Mutating a minibinder against a HicB family antitoxin

A tryptophan, the only one in this bacterial HicB family antitoxin, lay on a strand at the site studied here. Nearby were a helix bearing phenylalanines and a methionine, and several charged side chains. Every structure and outcome below was computed, with no binding experiment behind it.

Target: MNTMTLDGFTAIITYDPDKDWFRGVIQGLNGTADFHGRSPEELRREFKASLDFFRAMCEKHGRPVRKPASGKFMVLMSPELHELAATAAQAEGTSLNALVERAIRHELSGH

Starting binder, 79 residues: EDEEIERIMGNMGSAILKYPFRKGVLPDSEPYERSLRNFKNNKDAYEVFEEMVKKRFGEEEAKKIMKRLKRKLRRRKRR

A model of the two together, with the target as the first chain:
Amino acid sequence: MNTMTLDGFTAIITYDPDKDWFRGVIQGLNGTADFHGRSPEELRREFKASLDFFRAMCEKHGRPVRKPASGKFMVLMSPELHELAATAAQAEGTSLNALVERAIRHELSGH
Amino acid sequence: EDEEIERIMGNMGSAILKYPFRKGVLPDSEPYERSLRNFKNNKDAYEVFEEMVKKRFGEEEAKKIMKRLKRKLRRRKRR
Repeated sequence: MNTMTLDGFTAIITYDPDKDWFRGVIQGLNGTADFHGRSPEELRREFKASLDFFRAMCEKHGRPVRKPASGKFMVLMSPELHELAATAAQAEGTSLNALVERAIRHELSGH
Repeated sequence: EDEEIERIMGNMGSAILKYPFRKGVLPDSEPYERSLRNFKNNKDAYEVFEEMVKKRFGEEEAKKIMKRLKRKLRRRKRR
């Protein structure tokens, strides 16, 4: 996965074979913004322009730039994994929610 | 100069279509066409773009740029 970062935001870069250029989609926004370019220098320039415009629109409307997270989401998994996780949580004296949160923290920390 | 501004319009217009609090699929159209449609339909986007152009290029150059944009917005009905 190809990424580019600017001002603490990450954009995912993909190649568009029909247009023979690259598209960046900025992640983590309270909305969406993208940009296009044919070289790394052009992509960085367009990333900044797109992000700056998104920020200005947010400021004008009194809205946060970053997507707010509720802390709630649904996880779907195999019945076998669900049973194993529920058993492990019970053995630890914790909730399934706590076990899942801990596992995600471990994955994001790189162990 | 003129080419860079047209490129900026295309990319910034795409961001406007995905304005905050709106979940949605990114536009399918050309970035430039998305920019033009967004400016026609969103006065706030037009004002933000004008302020950014003034900040980057100065008021005199911004007047020229915005005049050109306004002319293009009038012409894009049939394309």

Each variant was built on and compared with the incumbent, the best design so far.

The first mutation was D44Y, in the binder's third helix. The starting design had no reliable pose, so the aspartate had no assignable contacts. Binding-wise, the variant was predicted to be improved, and it became the incumbent. Y44 lay against target M57, K60 and H61, probably offering them a broad surface to pack on.

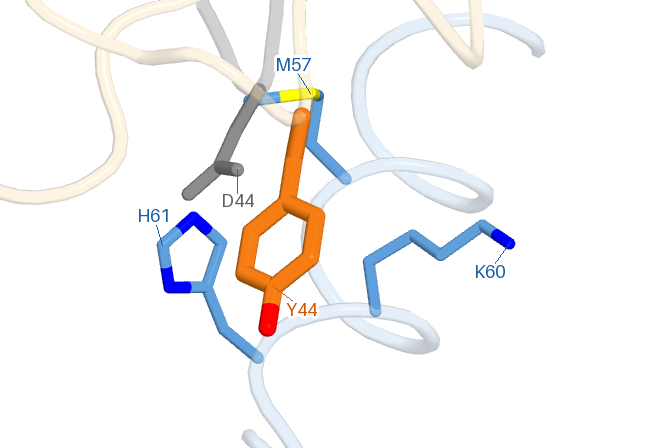
D44Y beside target M57, K60 and H61, with the old side chain gray, the new one orange and target residues blue. Dashes in these pictures mark polar contacts in a single prediction; the text goes by what most predictions agree on, which may be fewer bonds.

L17P and Y19E altered the loop after the first helix. L17 had packed against target F54, M57 and H61, its backbone hydrogen-bonding to R63; Y19 had no consistent partner. Following these mutations, the complex showed greatly impaired predicted binding, and the incumbent stayed. No dependable pose remained to explain why.

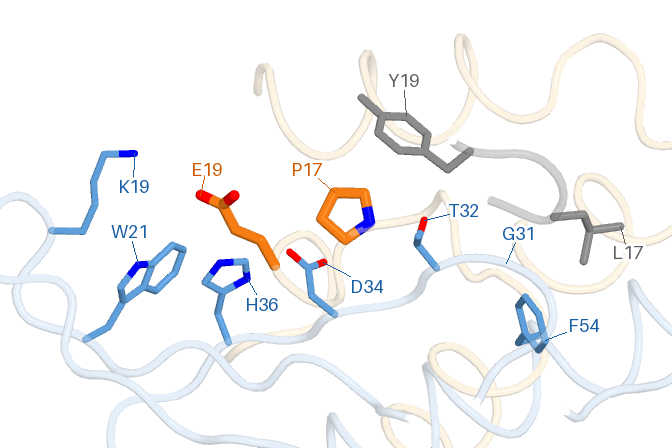
L17P and Y19E on the earlier pose, near target T32, D34 and F54.

S14H replaced a first-helix serine that hydrogen-bonded to target D34. The predicted affinity trailed that of the incumbent, and the mutation was dropped. The pose became uncertain, perhaps because a ring was too bulky so near the target's strand.

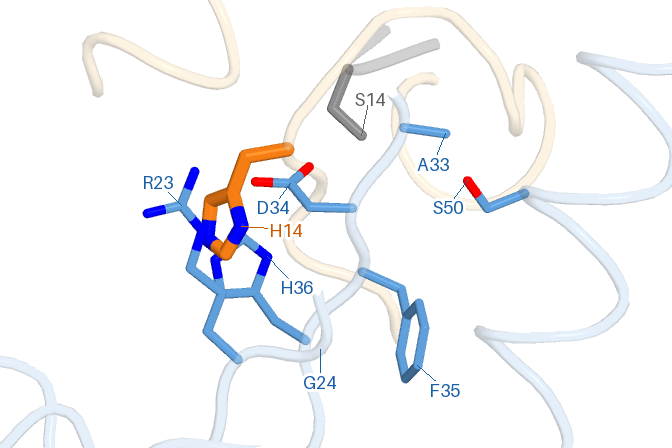
S14H on the earlier pose, near target A33, D34 and F35.

Next came P31Y, F39L, N42T and Y44Q. In the second helix, P31 had rested on target H36 and F39 on target F53; loop residue N42 had hydrogen-bonded to target H61, and Y44 had covered target M57, K60 and H61. The modelled complex formed far less readily, and the set was discarded. No clear placement emerged; removing two interface rings may have contributed.

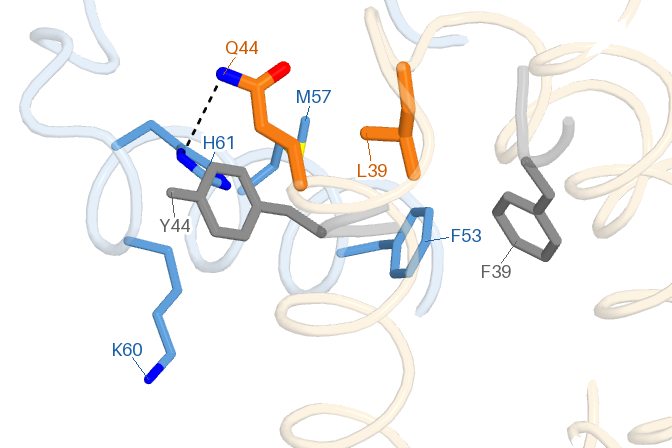
Y44Q and F39L with target F53, M57, K60 and H61.

I16Y was paired with F49M. Loop residue I16 had made a backbone-to-backbone hydrogen bond with target T32, while F49, in the third helix, grazed target F53. The binder's predicted hold loosened sharply, and neither was kept. The pose was unresolved, though a tyrosine could have crowded the backbone pairing.

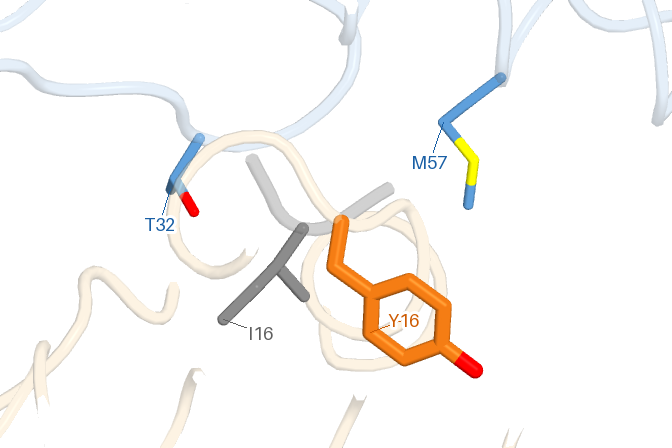
I16Y with target T32 and M57.

F21M and E30I changed two loop residues, which had respectively brushed target K67 and formed a salt bridge with target K19. The result was likely a far poorer binder by prediction, and was set aside. It docked unreliably; isoleucine could not have kept the charge pair, but its share of the loss was unknown.

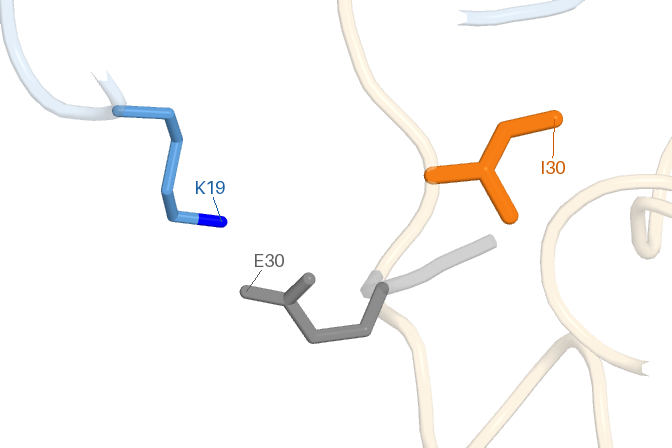
E30I on the earlier pose, near target K19.

S14N, L26F, N42Q and A45M followed. S14 and N42 had hydrogen-bonded to target D34 and H61, respectively; loop residue L26 had packed on target T32 and D34, and third-helix A45 on target M57. Binding-wise, the variant was predicted to be severely impaired, leaving the incumbent in place. No trustworthy pose survived. All four side chains had grown, which suggested crowding.

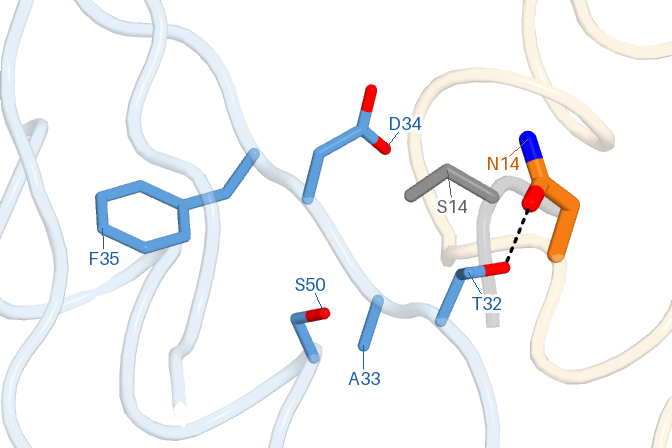
S14N with target T32, A33, D34 and F35.

R7K came with Y19E and F21L. First-helix R7 had formed salt bridges with target E42 and E46, Y19 had no regular contact, and F21 skimmed target K67. The complex showed much weaker computed binding, and the variant was abandoned. Its pose was uncertain, and the old contacts gave little explanation, since lysine preserved the charge.

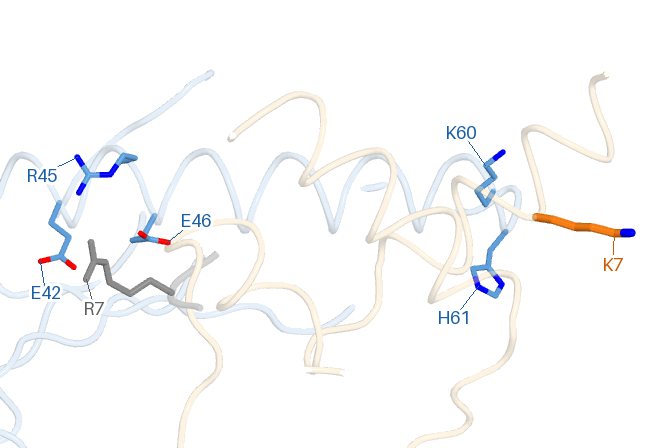
R7K on the earlier pose, near target E42, R45 and E46.

N11L, Y19H, P27E and V48M were combined. First-helix N11 had hydrogen-bonded to the backbone of target H36 and packed on E46. Y19 lacked a steady partner, loop residue P27 grazed target R23, and third-helix V48 nestled among target F53, A56, M57 and K60. Predicted affinity fell far below the incumbent's, and none was retained. With no firm pose, a lost hydrogen bond and an overfilled V48 site were both plausible causes.

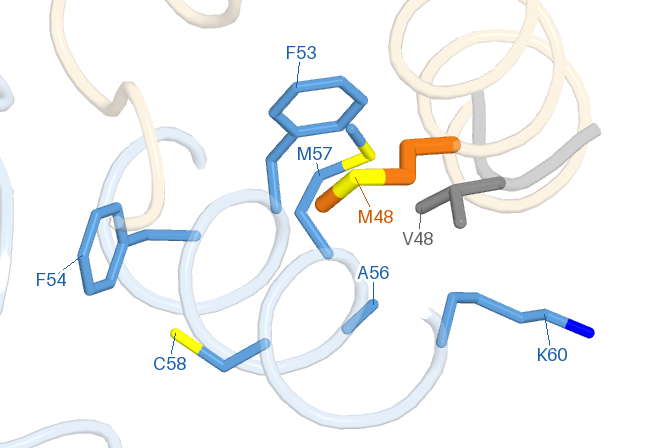
V48M on the earlier pose, near target F53, A56, M57 and K60.

R7K was then paired with M52Q. R7 had bridged target E42 and E46, and M52, in the third helix, had packed on target D52 and F53. The modelled complex formed more readily, and both mutations were carried forward. K7 retained only the E42 bridge, while Q52 kept both packing partners. An amide may have suited the neighboring aspartate better than methionine did.

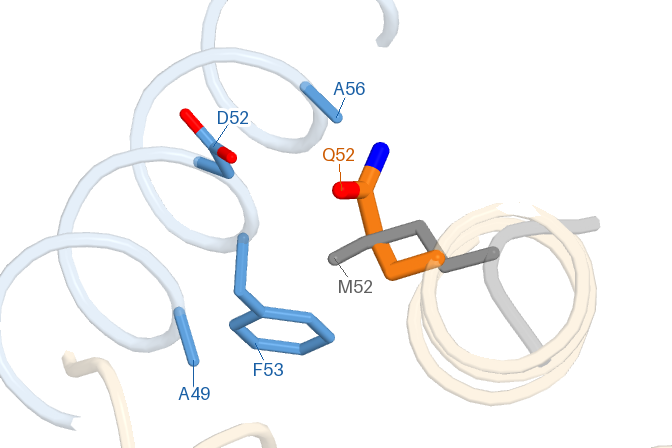
M52Q with target A49, D52, F53 and A56.

G13I and Y44Q replaced a first-helix glycine just touching target F53 and the tyrosine lying on target K60 and H61. The predicted hold loosened greatly, so the incumbent stood. No pose was convincing; possibly the glycine's position had no room for a branched side chain.

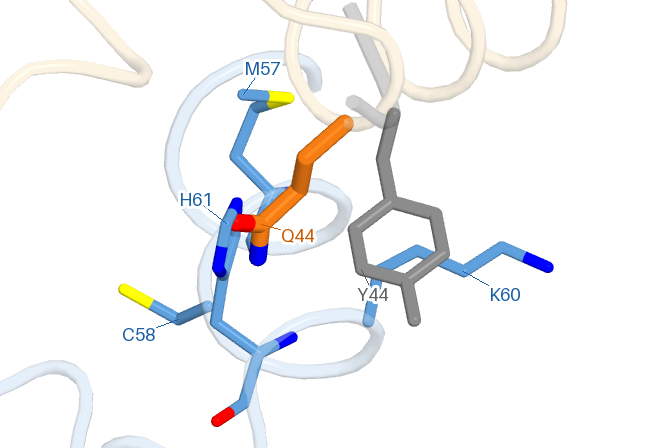
Y44Q on the earlier pose, near target M57, K60 and H61.

M12K, P31Y and Y44N came next. First-helix M12 had packed on target A49, P31 on target H36, and Y44 on target K60 and H61. This was likely a much poorer binder in the model, and was not kept. Its placement was unclear, though a charge facing the nonpolar A49 could have been costly.

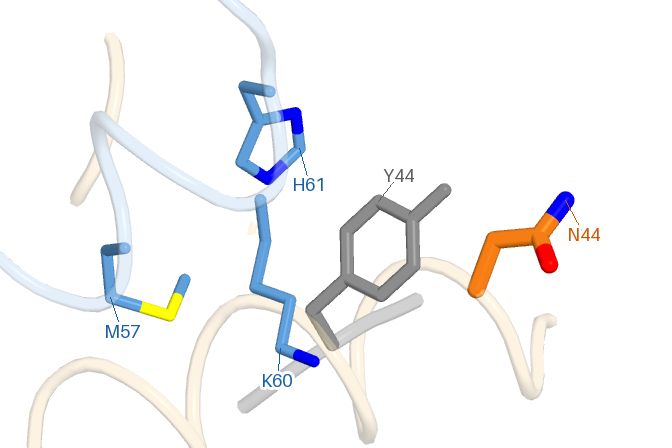
Y44N on the earlier pose, near target M57, K60 and H61.

Y19E was tried with P20D. Y19 had lightly touched target G31 and T32, and its loop neighbor P20 had no lasting contact. Binding-wise, the variant was predicted to be improved, and it took over as incumbent. E19 formed a salt bridge with target R63 and packed against and hydrogen-bonded to H61; D20 found no steady partner. Binder L17 lost its bond to R63, but binder K18 paired backbones with target N30, and binder A15 and F21 gained packing. The acidic loop seemed to settle differently beside the arginine.

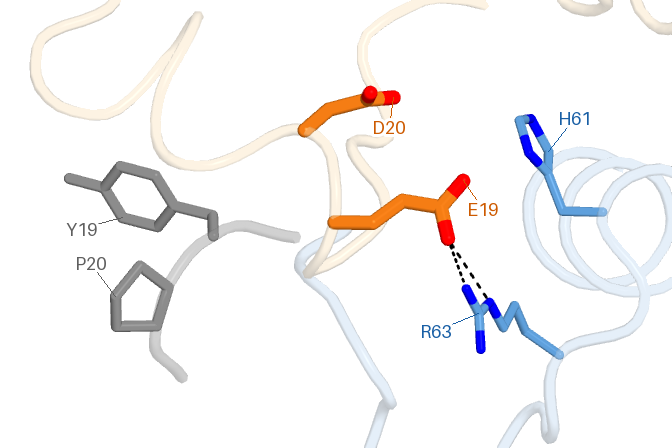
Y19E and P20D with target H61 and R63, the old binder laid onto the new pose.

I16V and N38Y accompanied the reversion Y44D. I16 had paired backbones with target T32, second-helix N38 had grazed target F53 and M57, and Y44 had rested on target K60 and H61. The complex showed improved predicted binding, and all three were adopted. V16 kept the pairing, Y38 packed on M57, and D44 kept its predecessor's packing while adding a salt bridge to K60. Binder N11 and S14 gained hydrogen bonds to target S50 and the D34 backbone, though some other contacts lapsed. Tyrosine was dispensable at 44 here, perhaps because Y38 now supplied a ring nearby.

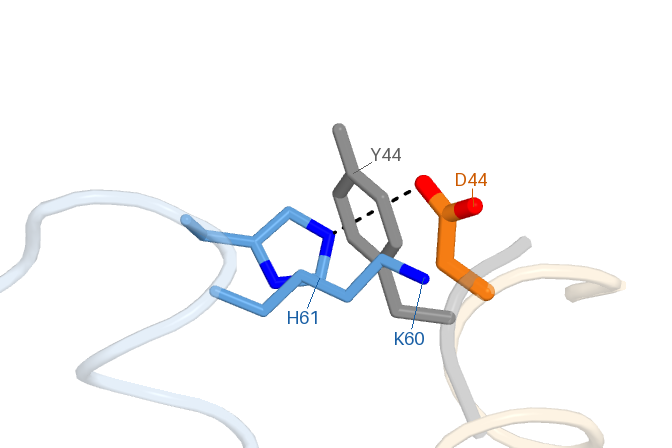
Y44D with target K60 and H61.

Y38N and Q52E replaced residues that packed on target M57 and on target F53 and A56, respectively. The predicted affinity trailed the incumbent's, and both were rejected. N38 only brushed F53, while E52 kept its packing but sat near target D52. Lost aromatic contact and repulsion between acids could each have contributed.

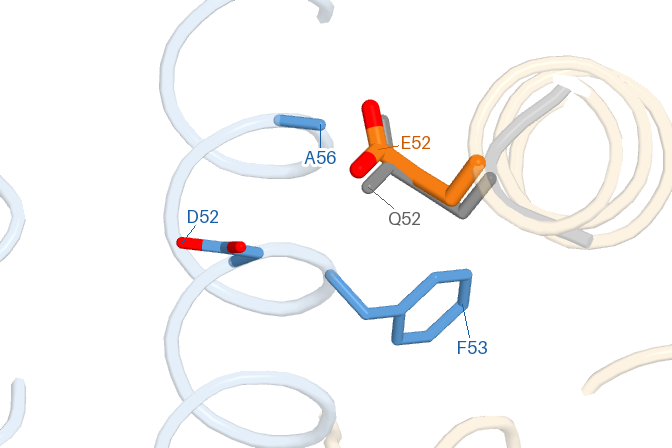
Q52E with target D52, F53 and A56.

V16L, P27L, P31A and R34M were made together. V16 had paired backbones with target T32, P27 had packed on that threonine and P31 on target D34. Second-helix R34 had touched T32 and formed a salt bridge with D34, while lying near target R23. The modelled complex formed far less readily, and the incumbent remained. The pose was indeterminate; losing the bridge and two rigid prolines may have unsettled the contact with the strand.

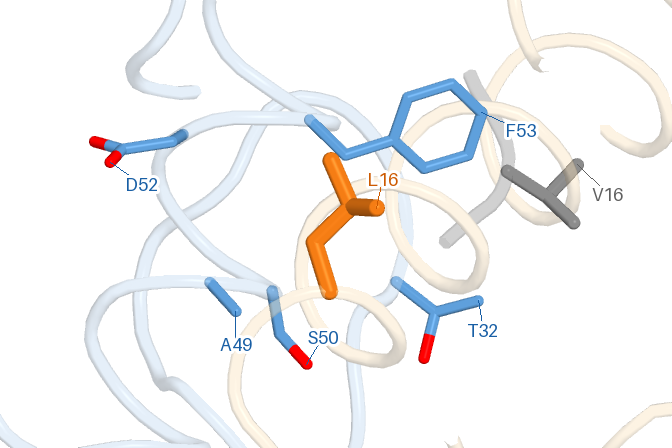
V16L on the earlier pose, near target T32, S50 and F53.

N11K was paired with P31V. N11 had packed on target F35, H36 and E46 and hydrogen-bonded to H36 and S50; P31 had lain on target D34. The predicted hold loosened markedly, and the pair was dropped. No reliable pose was found. Like leucine earlier, lysine probably could not reproduce the short amide's bonding, though neither was tested alone.

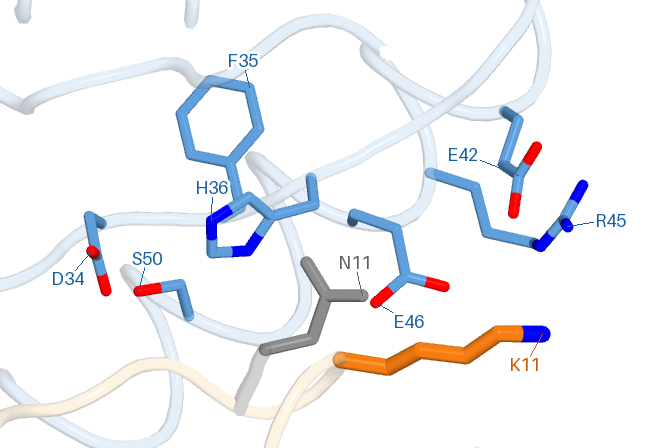
N11K with target F35, H36, E46 and S50.

S14G, L17P, L26S and N42S were introduced together. S14 had hydrogen-bonded to the backbone of target D34, L17 had packed on target F54, M57, C58 and H61, and L26 and N42 had no stable contacts. The variant was likely a better binder by prediction, and became the incumbent. G14 lightly touched target T32, A33 and D34, P17 kept all its predecessor's partners but H61, S26 stayed free, and S42 grazed M57. Binder K7 now packed on target W21, and binder N11 traded some H36 contacts for a hydrogen bond to E46. Small size may have mattered more at 14 than hydrogen bonding. L17P, like Y19E, had appeared in a failed variant, so context evidently mattered.

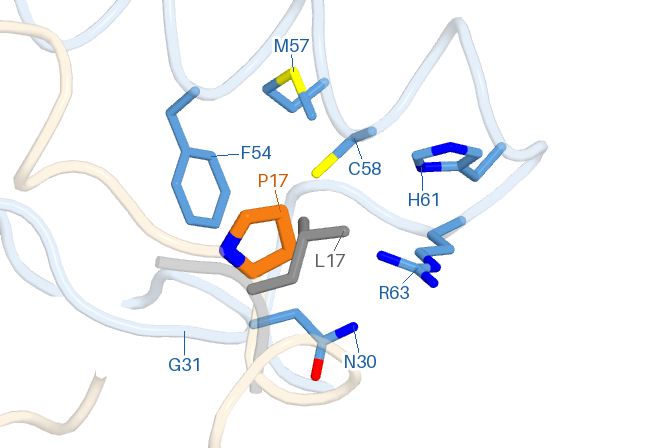
L17P with target F54, M57, C58 and H61.

That variant was the best overall, with a confident modelled interface and far better predicted binding than the start.

Final binder: EDEEIEKIMGNMGGAVPKEDFRKGVSPDSEPYERSLRYFKNSKDAYEVFEEQVKKRFGEEEAKKIMKRLKRKLRRRKRR

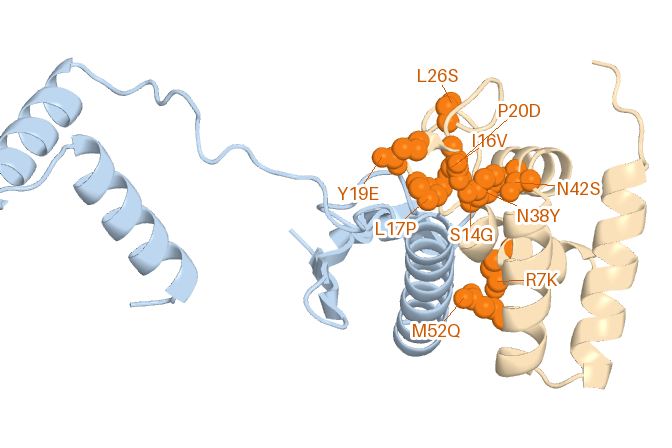
The final complex, with the target pale blue, the binder pale orange and side chains differing from the start as orange spheres.

The predictions favored nonpolar cover for target F53, F54 and M57, supplied by binder M12, A15, P17, Y38, F39, A45 and V48. They favored backbone pairing of binder V16 and K18 with target T32 and N30, a small residue at binder 14, and asparagine at 11 to hydrogen-bond with target H36 and E46. Around this core, they favored complementary charges: binder K7, R34 and R56 against target E42, D34 and E46, and binder E3 and D20 against target R38 and R63. Binder 44, beside target K60 and H61, accepted tyrosine or aspartate depending on context, and neutral glutamine suited binder 52.

The predictions argued against bulk at binder 14. More tentatively, since these mutations came in groups, they disfavored enlarging binder 13 or 16, replacing binder N11 or P31, putting an amide at binder 44, and placing an acid opposite target D52.